# Mutating a minibinder against a bacterial hydrolase

## The starting design

The target is an alpha/beta fold hydrolase from Bacillaceae, possibly just one domain of it: MIIVEKSFLNNIPFLHIVNKNVQQKKLPLVIFTHGFTSAKEHNLHYAYLLAEKGFRVILPEAMYHGEREQGLTEKDLYSHFWEIVIKTIHELNDFKEYYVNEGLVDQEQIGLAGTSMGGIVTLGALTKYKWVKAAVSLMGMPAYEKFSHWQLEQLQSL

The starting design is a 63-residue minibinder: MRLVLLVIDREEMVNDPEGFAERMRYYLSLLERVVIYENEDGELYAFAVDDDDFTEEDAEEEI

Computed backbone of the complex, before any changes:
Amino acid sequence: MIIVEKSFLNNIPFLHIVNKNVQQKKLPLVIFTHGFTSAKEHNLHYAYLLAEKGFRVILPEAMYHGEREQGLTEKDLYSHFWEIVIKTIHELNDFKEYYVNEGLVDQEQIGLAGTSMGGIVTLGALTKYKWVKAAVSLMGMPAYEKFSHWQLEQLQSL
Amino acid sequence: MRLVLLVIDREEMVNDPEGFAERMRYYLSLLERVVIYENEDGELYAFAVDDDDFTEEDAEEEI
Repeated sequence: MIIVEKSFLNNIPFLHIVNKNVQQKKLPLVIFTHGFTSAKEHNLHYAYLLAEKGFRVILPEAMYHGEREQGLTEKDLYSHFWEIVIKTIHELNDFKEYYVNEGLVDQEQIGLAGTSMGGIVTLGALTKYKWVKAAVSLMGMPAYEKFSHWQLEQLQSL
Repeated sequence: MRLVLLVIDREEMVNDPEGFAERMRYYLSLLERVVIYENEDGELYAFAVDDDDFTEEDAEEEI
């Protein structure tokens, strides 16, 4: 049975997806960043697949998106693009620290994934943080096949 | 305990992930938690709940 829970960390809205039977165990972690103009729920289909495979999945809300919307026009949102990318990269570390400190994550098995803008965030975080053990950027088709293959190769090699 | 039953299709996740996301967003805005249960036949049921002790037995009783 898979649980999808909405919560907040330091006022950052996020979804936490996990198998109920293992939710109190140290698990491999994936933090999955959504694309520009999207929201955290739009990666739930990937999060469900990952949780079925035994991952703990975090879907954070990016600055100015979803529950963090400020009523910006599309033009104003575009003017903040690199601010959103940089802020999101910094916020990923807050999620990593929280779940590691809670004893819920195997810190040798932390991966990042992202779609579009989330892919840029993922690659930026990979260069910034040594705790990132695997990363994938999802662009175009077939996203499900690429994601599944990458996950097995990268996280199984740990 | 507040509870809303919704039926989800595995095909929806694959073929209409945006529609799935918008349904989940709606129910997560109401109850903050959704539990996805798979029965013995491989059918998916989702329950929007406000309780952290919802069980597989509770899910079977509702369907």

Every structure and every effect on binding described here is a computational prediction, with no measurement behind it.

The binder's second strand pairs with the target's N-terminal strand: binder I36, V34 and the loop residue E32 form backbone hydrogen bonds with target I2, V4 and K6. The binder's first two helices lie against the target's helical residues E41, H42, L44, H45 and Y48. Salt bridges join binder R10 to target E52 and binder R33 to target E5.

Each variant is made from the running best and compared with it. All mutations are in the binder.

## A21K

By the model, A21K makes binding much less likely. A21, in the second helix, nestles against target E41 and H42, whereas the lysine variant has no reliable placement. Lysine could in principle pair with E41, but there is probably too little room for it.

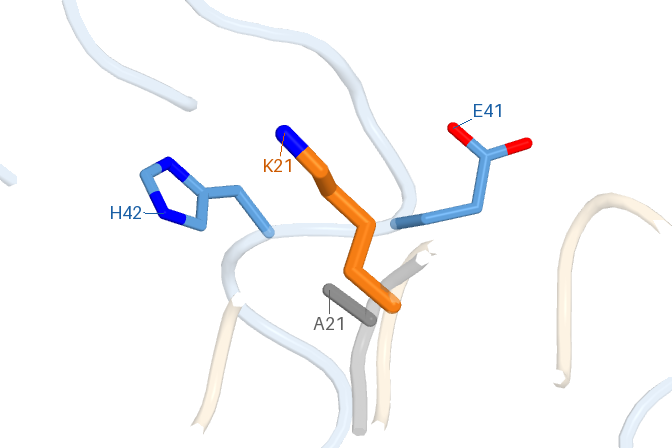
A21K beside target E41 and H42, with the old side chain gray, the new one orange and target residues blue. Here and below, any dashes link polar atoms that lie close in one sampled model; some don't hold up in repeat predictions, and the text doesn't count them.

## F20W and L28F

This variant is far less likely to bind, by the model. In the second helix, W20 keeps phenylalanine's contact with target L44 and adds H45. F28 still touches target V4 and L15 and gains a backbone hydrogen bond to K6. However, binder E18 loses its packing against target H42, and binder M24 leaves target V4. The larger rings may displace their neighbors.

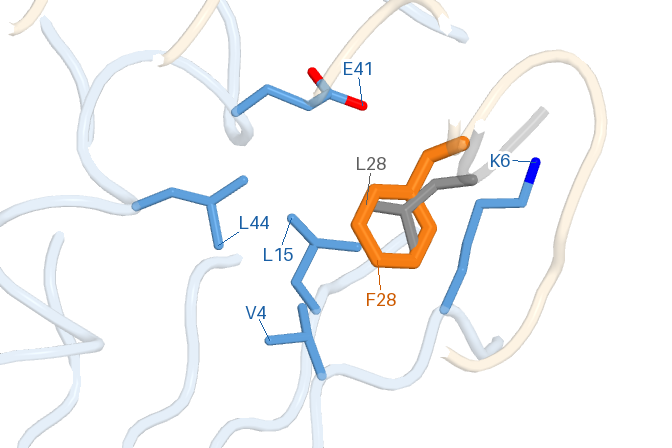
L28F among target V4, K6, L15, E41 and L44.

## L28F, R33K and F54L

The model finds this combination less likely to bind. F28 adds contact with target K6, and K33 keeps the salt bridge to target E5 while touching I3. In a binder loop, L54 exchanges a backbone hydrogen bond to target K20 for contact with M1. Binder M24 again leaves target V4, hinting that F28 crowds it.

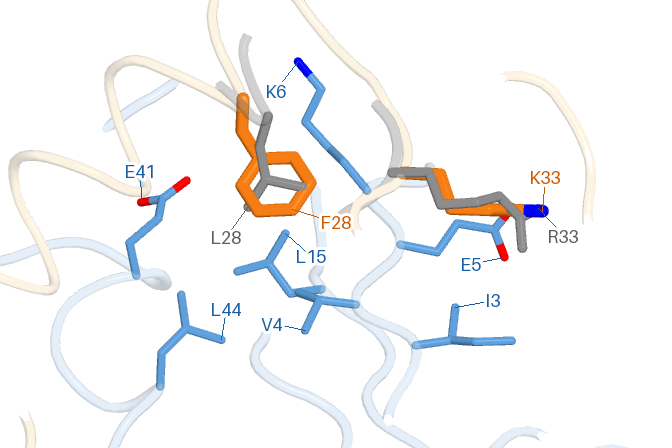
L28F and R33K with target I3, V4, E5, K6, L15, E41 and L44.

## E22V, R25E and R33E

Binding becomes much less likely in the model. V22 cannot make glutamate's hydrogen bond to target H42. The two charge reversals put binder E25 beside target E41 and binder E33 beside target E5, where a salt bridge had been. Repulsion is a plausible cause, though no mutation is isolated.

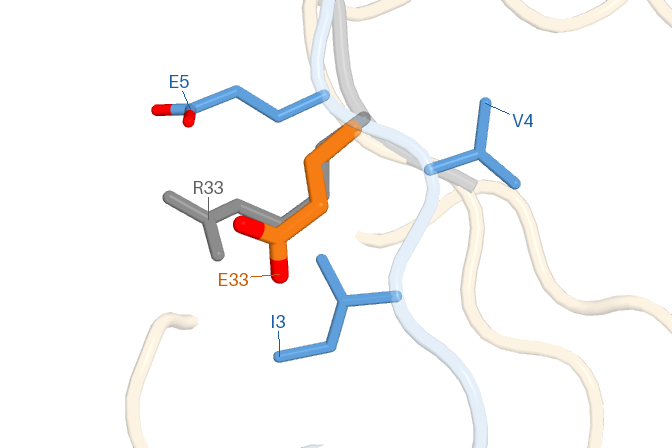
R33E next to target I3, V4 and E5.

## E32D

E32D leaves the modelled likelihood of binding about the same. This loop residue bonds to target K6 through its backbone, which aspartate does equally well. Elsewhere, binder L28 gains a backbone bond to K6 and binder R10 loses its bridge to target E52. The running best stays unchanged.

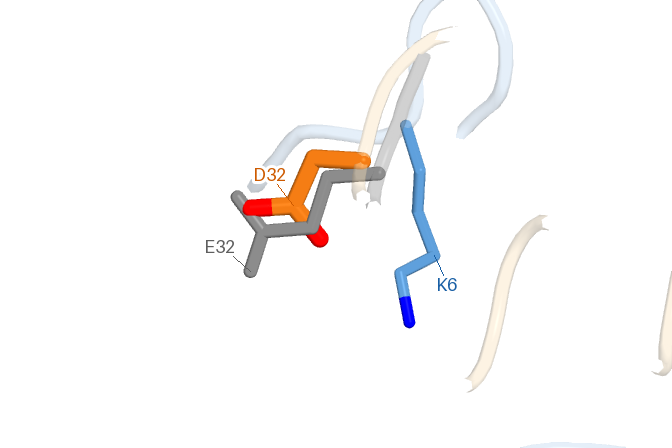
E32D beside target K6.

## I36Y

With I36Y, the model considers binding far less likely. I36 bonds to the backbone of target I2 and rests its side chain against Y48, linking the strand and helix surfaces. The variant cannot be positioned with confidence, suggesting that tyrosine is too bulky for this junction.

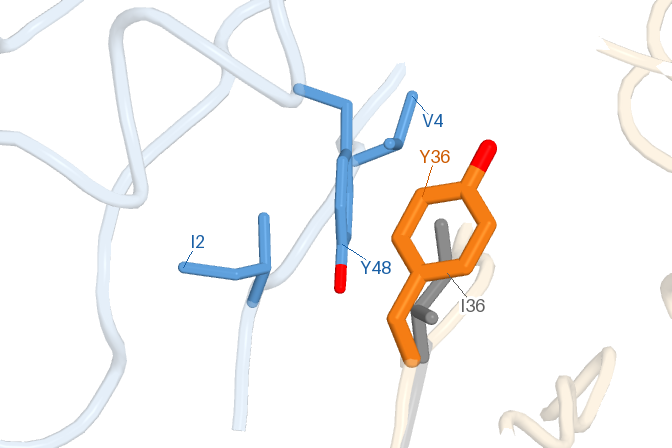
I36Y with target I2, V4 and Y48.

## R10Q, L28K and L44F

These mutations make the design much less likely to bind, by the model, which finds no dependable arrangement. Q10 removes the charge that paired with target E52, and K28 brings charge to the hydrophobic target V4 and L15. Binder F44 enlarges a third-strand residue that touched target Y48. Any of them could be responsible.

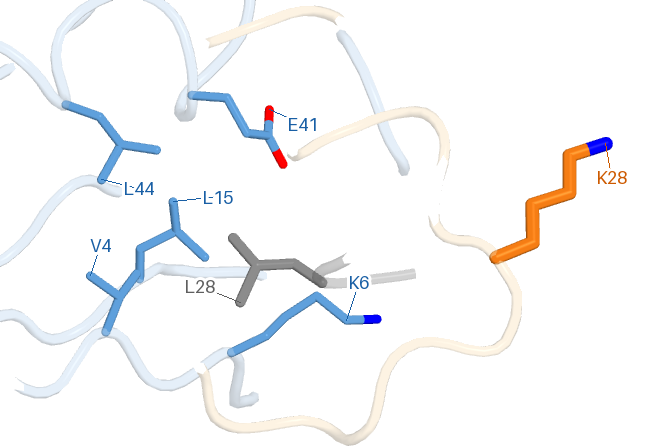
L28K, laid onto the earlier design's pose, near target V4, K6, L15, E41 and L44.

## M24W, E32Y and L44I

The predicted chance of binding falls sharply. In the second helix, W24 keeps methionine's contact with target L44 but loses V4. Y32 retains its backbone bond to target K6 and adds side-chain contact, while binder I44 still meets target Y48. Binder R33 loses its bridge to target E5, and binder E18 its packing against target H42. The added bulk may unsettle the fit.

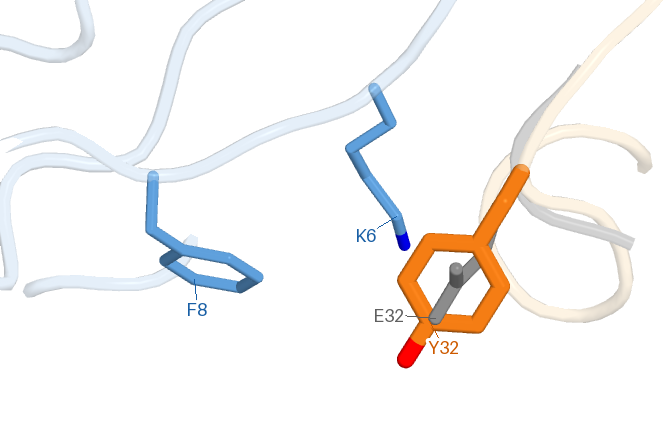
E32Y near target K6 and F8.

## R25N

R25N is less likely to bind, by the model. Asparagine still touches target E41, but binder E22 loses its hydrogen bond to target H42. Arginine's positive charge probably suits the acidic E41 even without a salt bridge, which also fits the result with R25E.

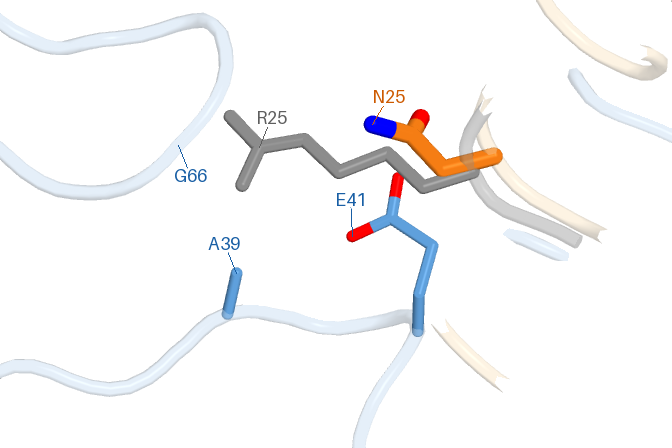
R25N with target A39, E41 and G66.

## V4P

The model rates V4P more likely to bind. Neither valine nor proline at this position in the binder's first strand makes lasting contact with the target. Elsewhere, binder M13 reaches target L49, binder E38 hydrogen-bonds to target Y48, and binder L28 gains the backbone bond to target K6. The effect seems indirect, perhaps a shift in the binder's fold. This variant becomes the running best.

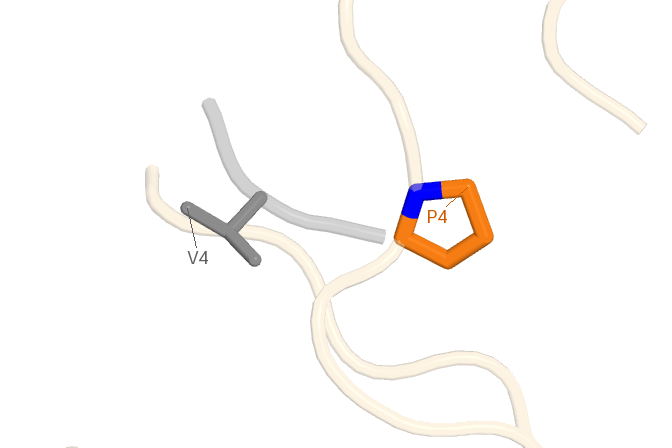
V4P, with the old binder laid onto the new pose and no target residue close enough to draw.

## R10Y, V34P and D52E

Here binding is much less likely, by the model, and no trustworthy complex emerges. Y10 cannot form the salt bridge to target E52. P34 lacks the backbone NH used in strand pairing, which may break the link to target V4. The third mutation lengthens binder D52, a loop residue with a backbone bond to target K20. Their effects cannot be separated.

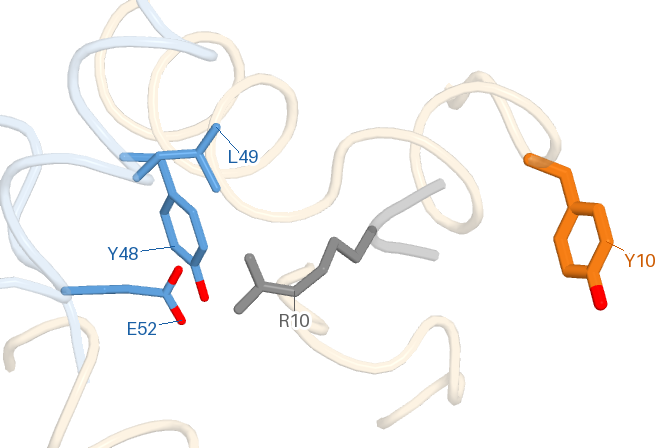
R10Y, laid onto the earlier design's pose, near target Y48, L49 and E52.

## M13F and E56M

This pair lowers the modelled likelihood of binding. In the first helix, F13 keeps target H45 and Y48 but loses L49, and binder F20 slips away from H45. In the third helix, E56 had hydrogen-bonded to the backbone of target M1, which M56 only grazes. Either set of losses could matter.

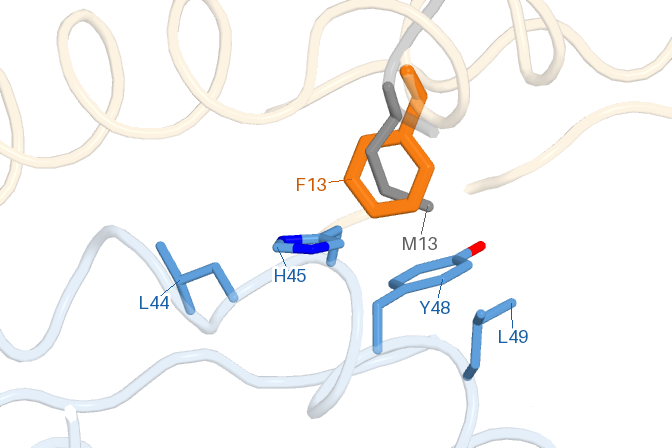
M13F among target L44, H45, Y48 and L49.

## V14K, V34S and Y37R

The variant is far less likely to bind, according to the model, and its placement is uncertain. Charged residues replace binder V14 and Y37, which touched target Y144 and M1. S34 can still make backbone bonds to target V4, but serine favors strands less than valine does. Both nonpolar contact and strand stability may suffer.

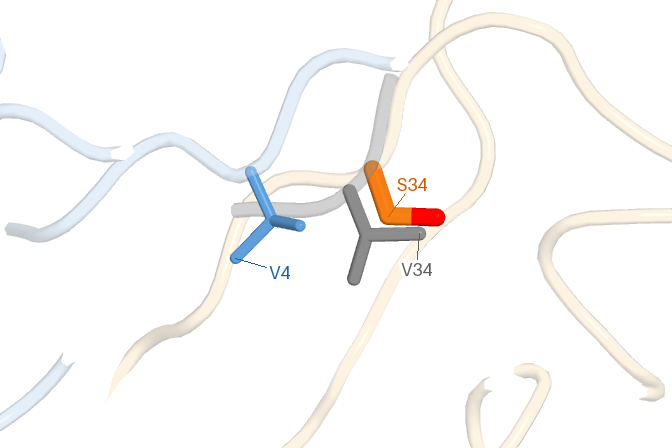
V34S opposite target V4.

## V14L and V35A

Together these make binding more likely, by the model. In the first helix, L14 touches target L49 where valine touched Y144, and on the pairing strand the smaller A35 still meets target M1. Binder D52 gains a hydrogen bond to target Q23, while binder M13, F20 and M24 lose target L49, H45 and V4, respectively. Leucine may suit the nonpolar L49, but these mixed changes do not settle the cause. Both mutations join the running best.

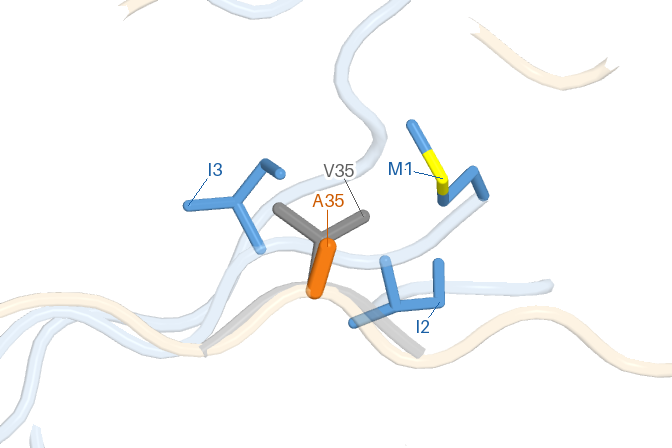
V35A beside target M1, I2 and I3.

## R33K, E38D and E56K

The model judges this variant less likely to bind. K33 touches target I3 and E5 but forms no salt bridge. The shorter D38 loses the hydrogen bond to target Y48 while remaining near the like-charged E52. K56 gives up a hydrogen bond to target N21 and scarcely reaches M1. The lost polar contacts probably add up.

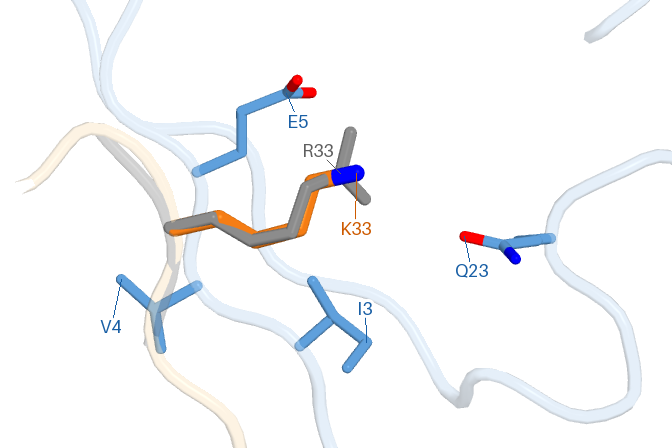
R33K with target I3, V4, E5 and Q23.

## M13F, R25D and I36L

In the model, binding becomes far less likely. F13 adds contact with target Y48, and L36 keeps isoleucine's contacts while adding target V4. D25, however, sets a negative charge beside target E41, and binder E22 loses its bond to target H42. The earlier variants at position 25 make aspartate a suspect, without clearing the other two mutations.

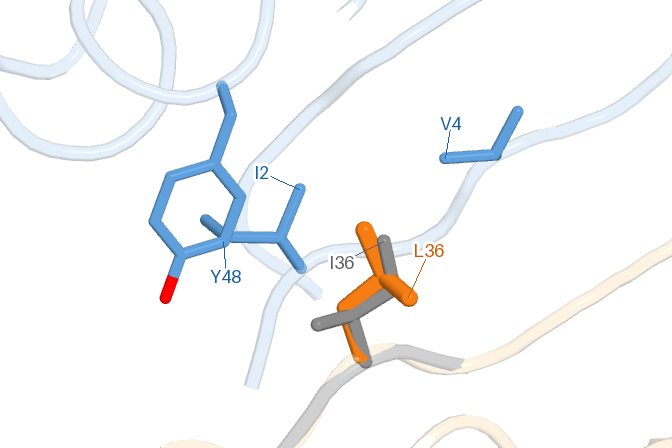
I36L with target I2, V4 and Y48.

## M13H, P17S and E56Y

These changes leave the design much less likely to bind, by the model. H13 and S17 both still touch target H45, and H13 adds Y48. Y56 bonds to the backbone of target M1 instead of to N21. Binder E18 loses its packing against target H42, and binder D52 its bond to target Q23. More polar side chains may cover H45 poorly, though the contacts do not fully explain the drop.

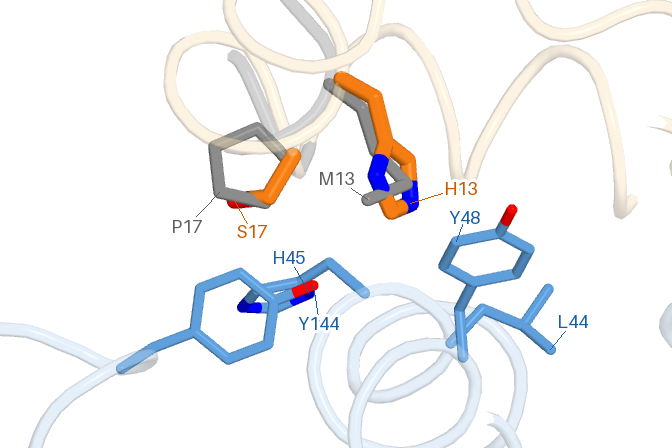
M13H and P17S near target L44, H45, Y48 and Y144.

## P4L, E18D and E62L

By the model, this variant is more likely to bind. In the second helix, D18 keeps glutamate's hydrogen bond and packing with target H42. Binder positions 4 and 62, in the first strand and third helix, have no persistent target contact before or after. Binder Y37 leaves target M1, and binder D52 leaves target Q23. The contacts do not explain the gain, but proline is evidently not essential at position 4. All three mutations are carried forward.

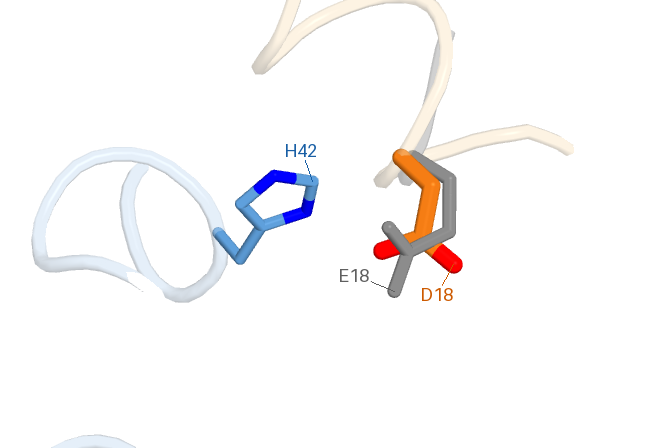
E18D beside target H42.

## The resulting design

That variant is the best overall, with the sequence: MRLLLLVIDREEMLNDPDGFAERMRYYLSLLERVAIYENEDGELYAFAVDDDDFTEEDAEELI

It differs from the start by V4L, V14L, E18D, V35A and E62L. The model places it confidently and finds it far more likely to bind than the starting design.

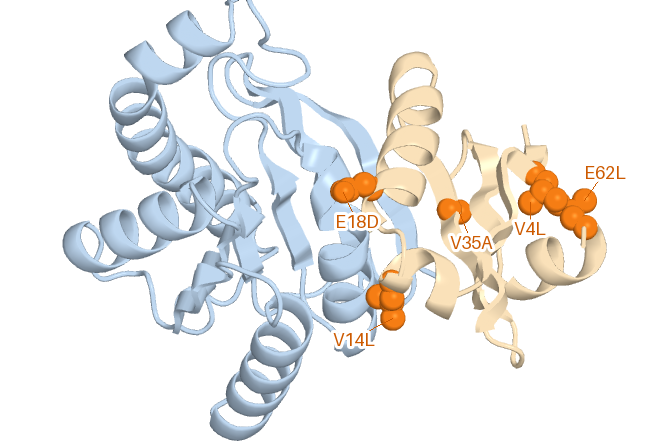
The whole final complex, with the target pale blue, the binder pale orange and side chains that differ from the start as orange spheres.

## What this target wants from a binder

The predictions favor an intact strand pairing, with binder positions 32, 34 and 36 bonded to the backbone of target K6, V4 and I2. They favor valine at 34 and isoleucine at 36, while position 32 accepts either acid and position 35 can be alanine.

Over the target's nonpolar and aromatic surface, the favored binder residues are mostly hydrophobic: M13 and P17 at H45, L14 at L49 and Y144, F20 and M24 at L44, and L28 at V4 and L15. Binder L44 meets target Y48, and the small binder A21 fits against target E41 and H42.

Around these, the predictions favor binder arginines at 25, 33 and 10, facing target E41, E5 and E52, although the last bridge can lapse with little effect. Acidic binder residues supply hydrogen bonds: 18 and 22 to target H42, 38 to target Y48, and 56 to the target's N-terminus.

The predictions most clearly disfavor lysine at binder position 21, tyrosine at 36 and asparagine at 25. Evidence from combined mutations also argues against acids at 25 or 33, proline or serine at 34, and larger rings or new charges in the hydrophobic patch. Extra contacts alone do not ensure a better prediction, and positions away from the interface, such as binder position 4, can matter too.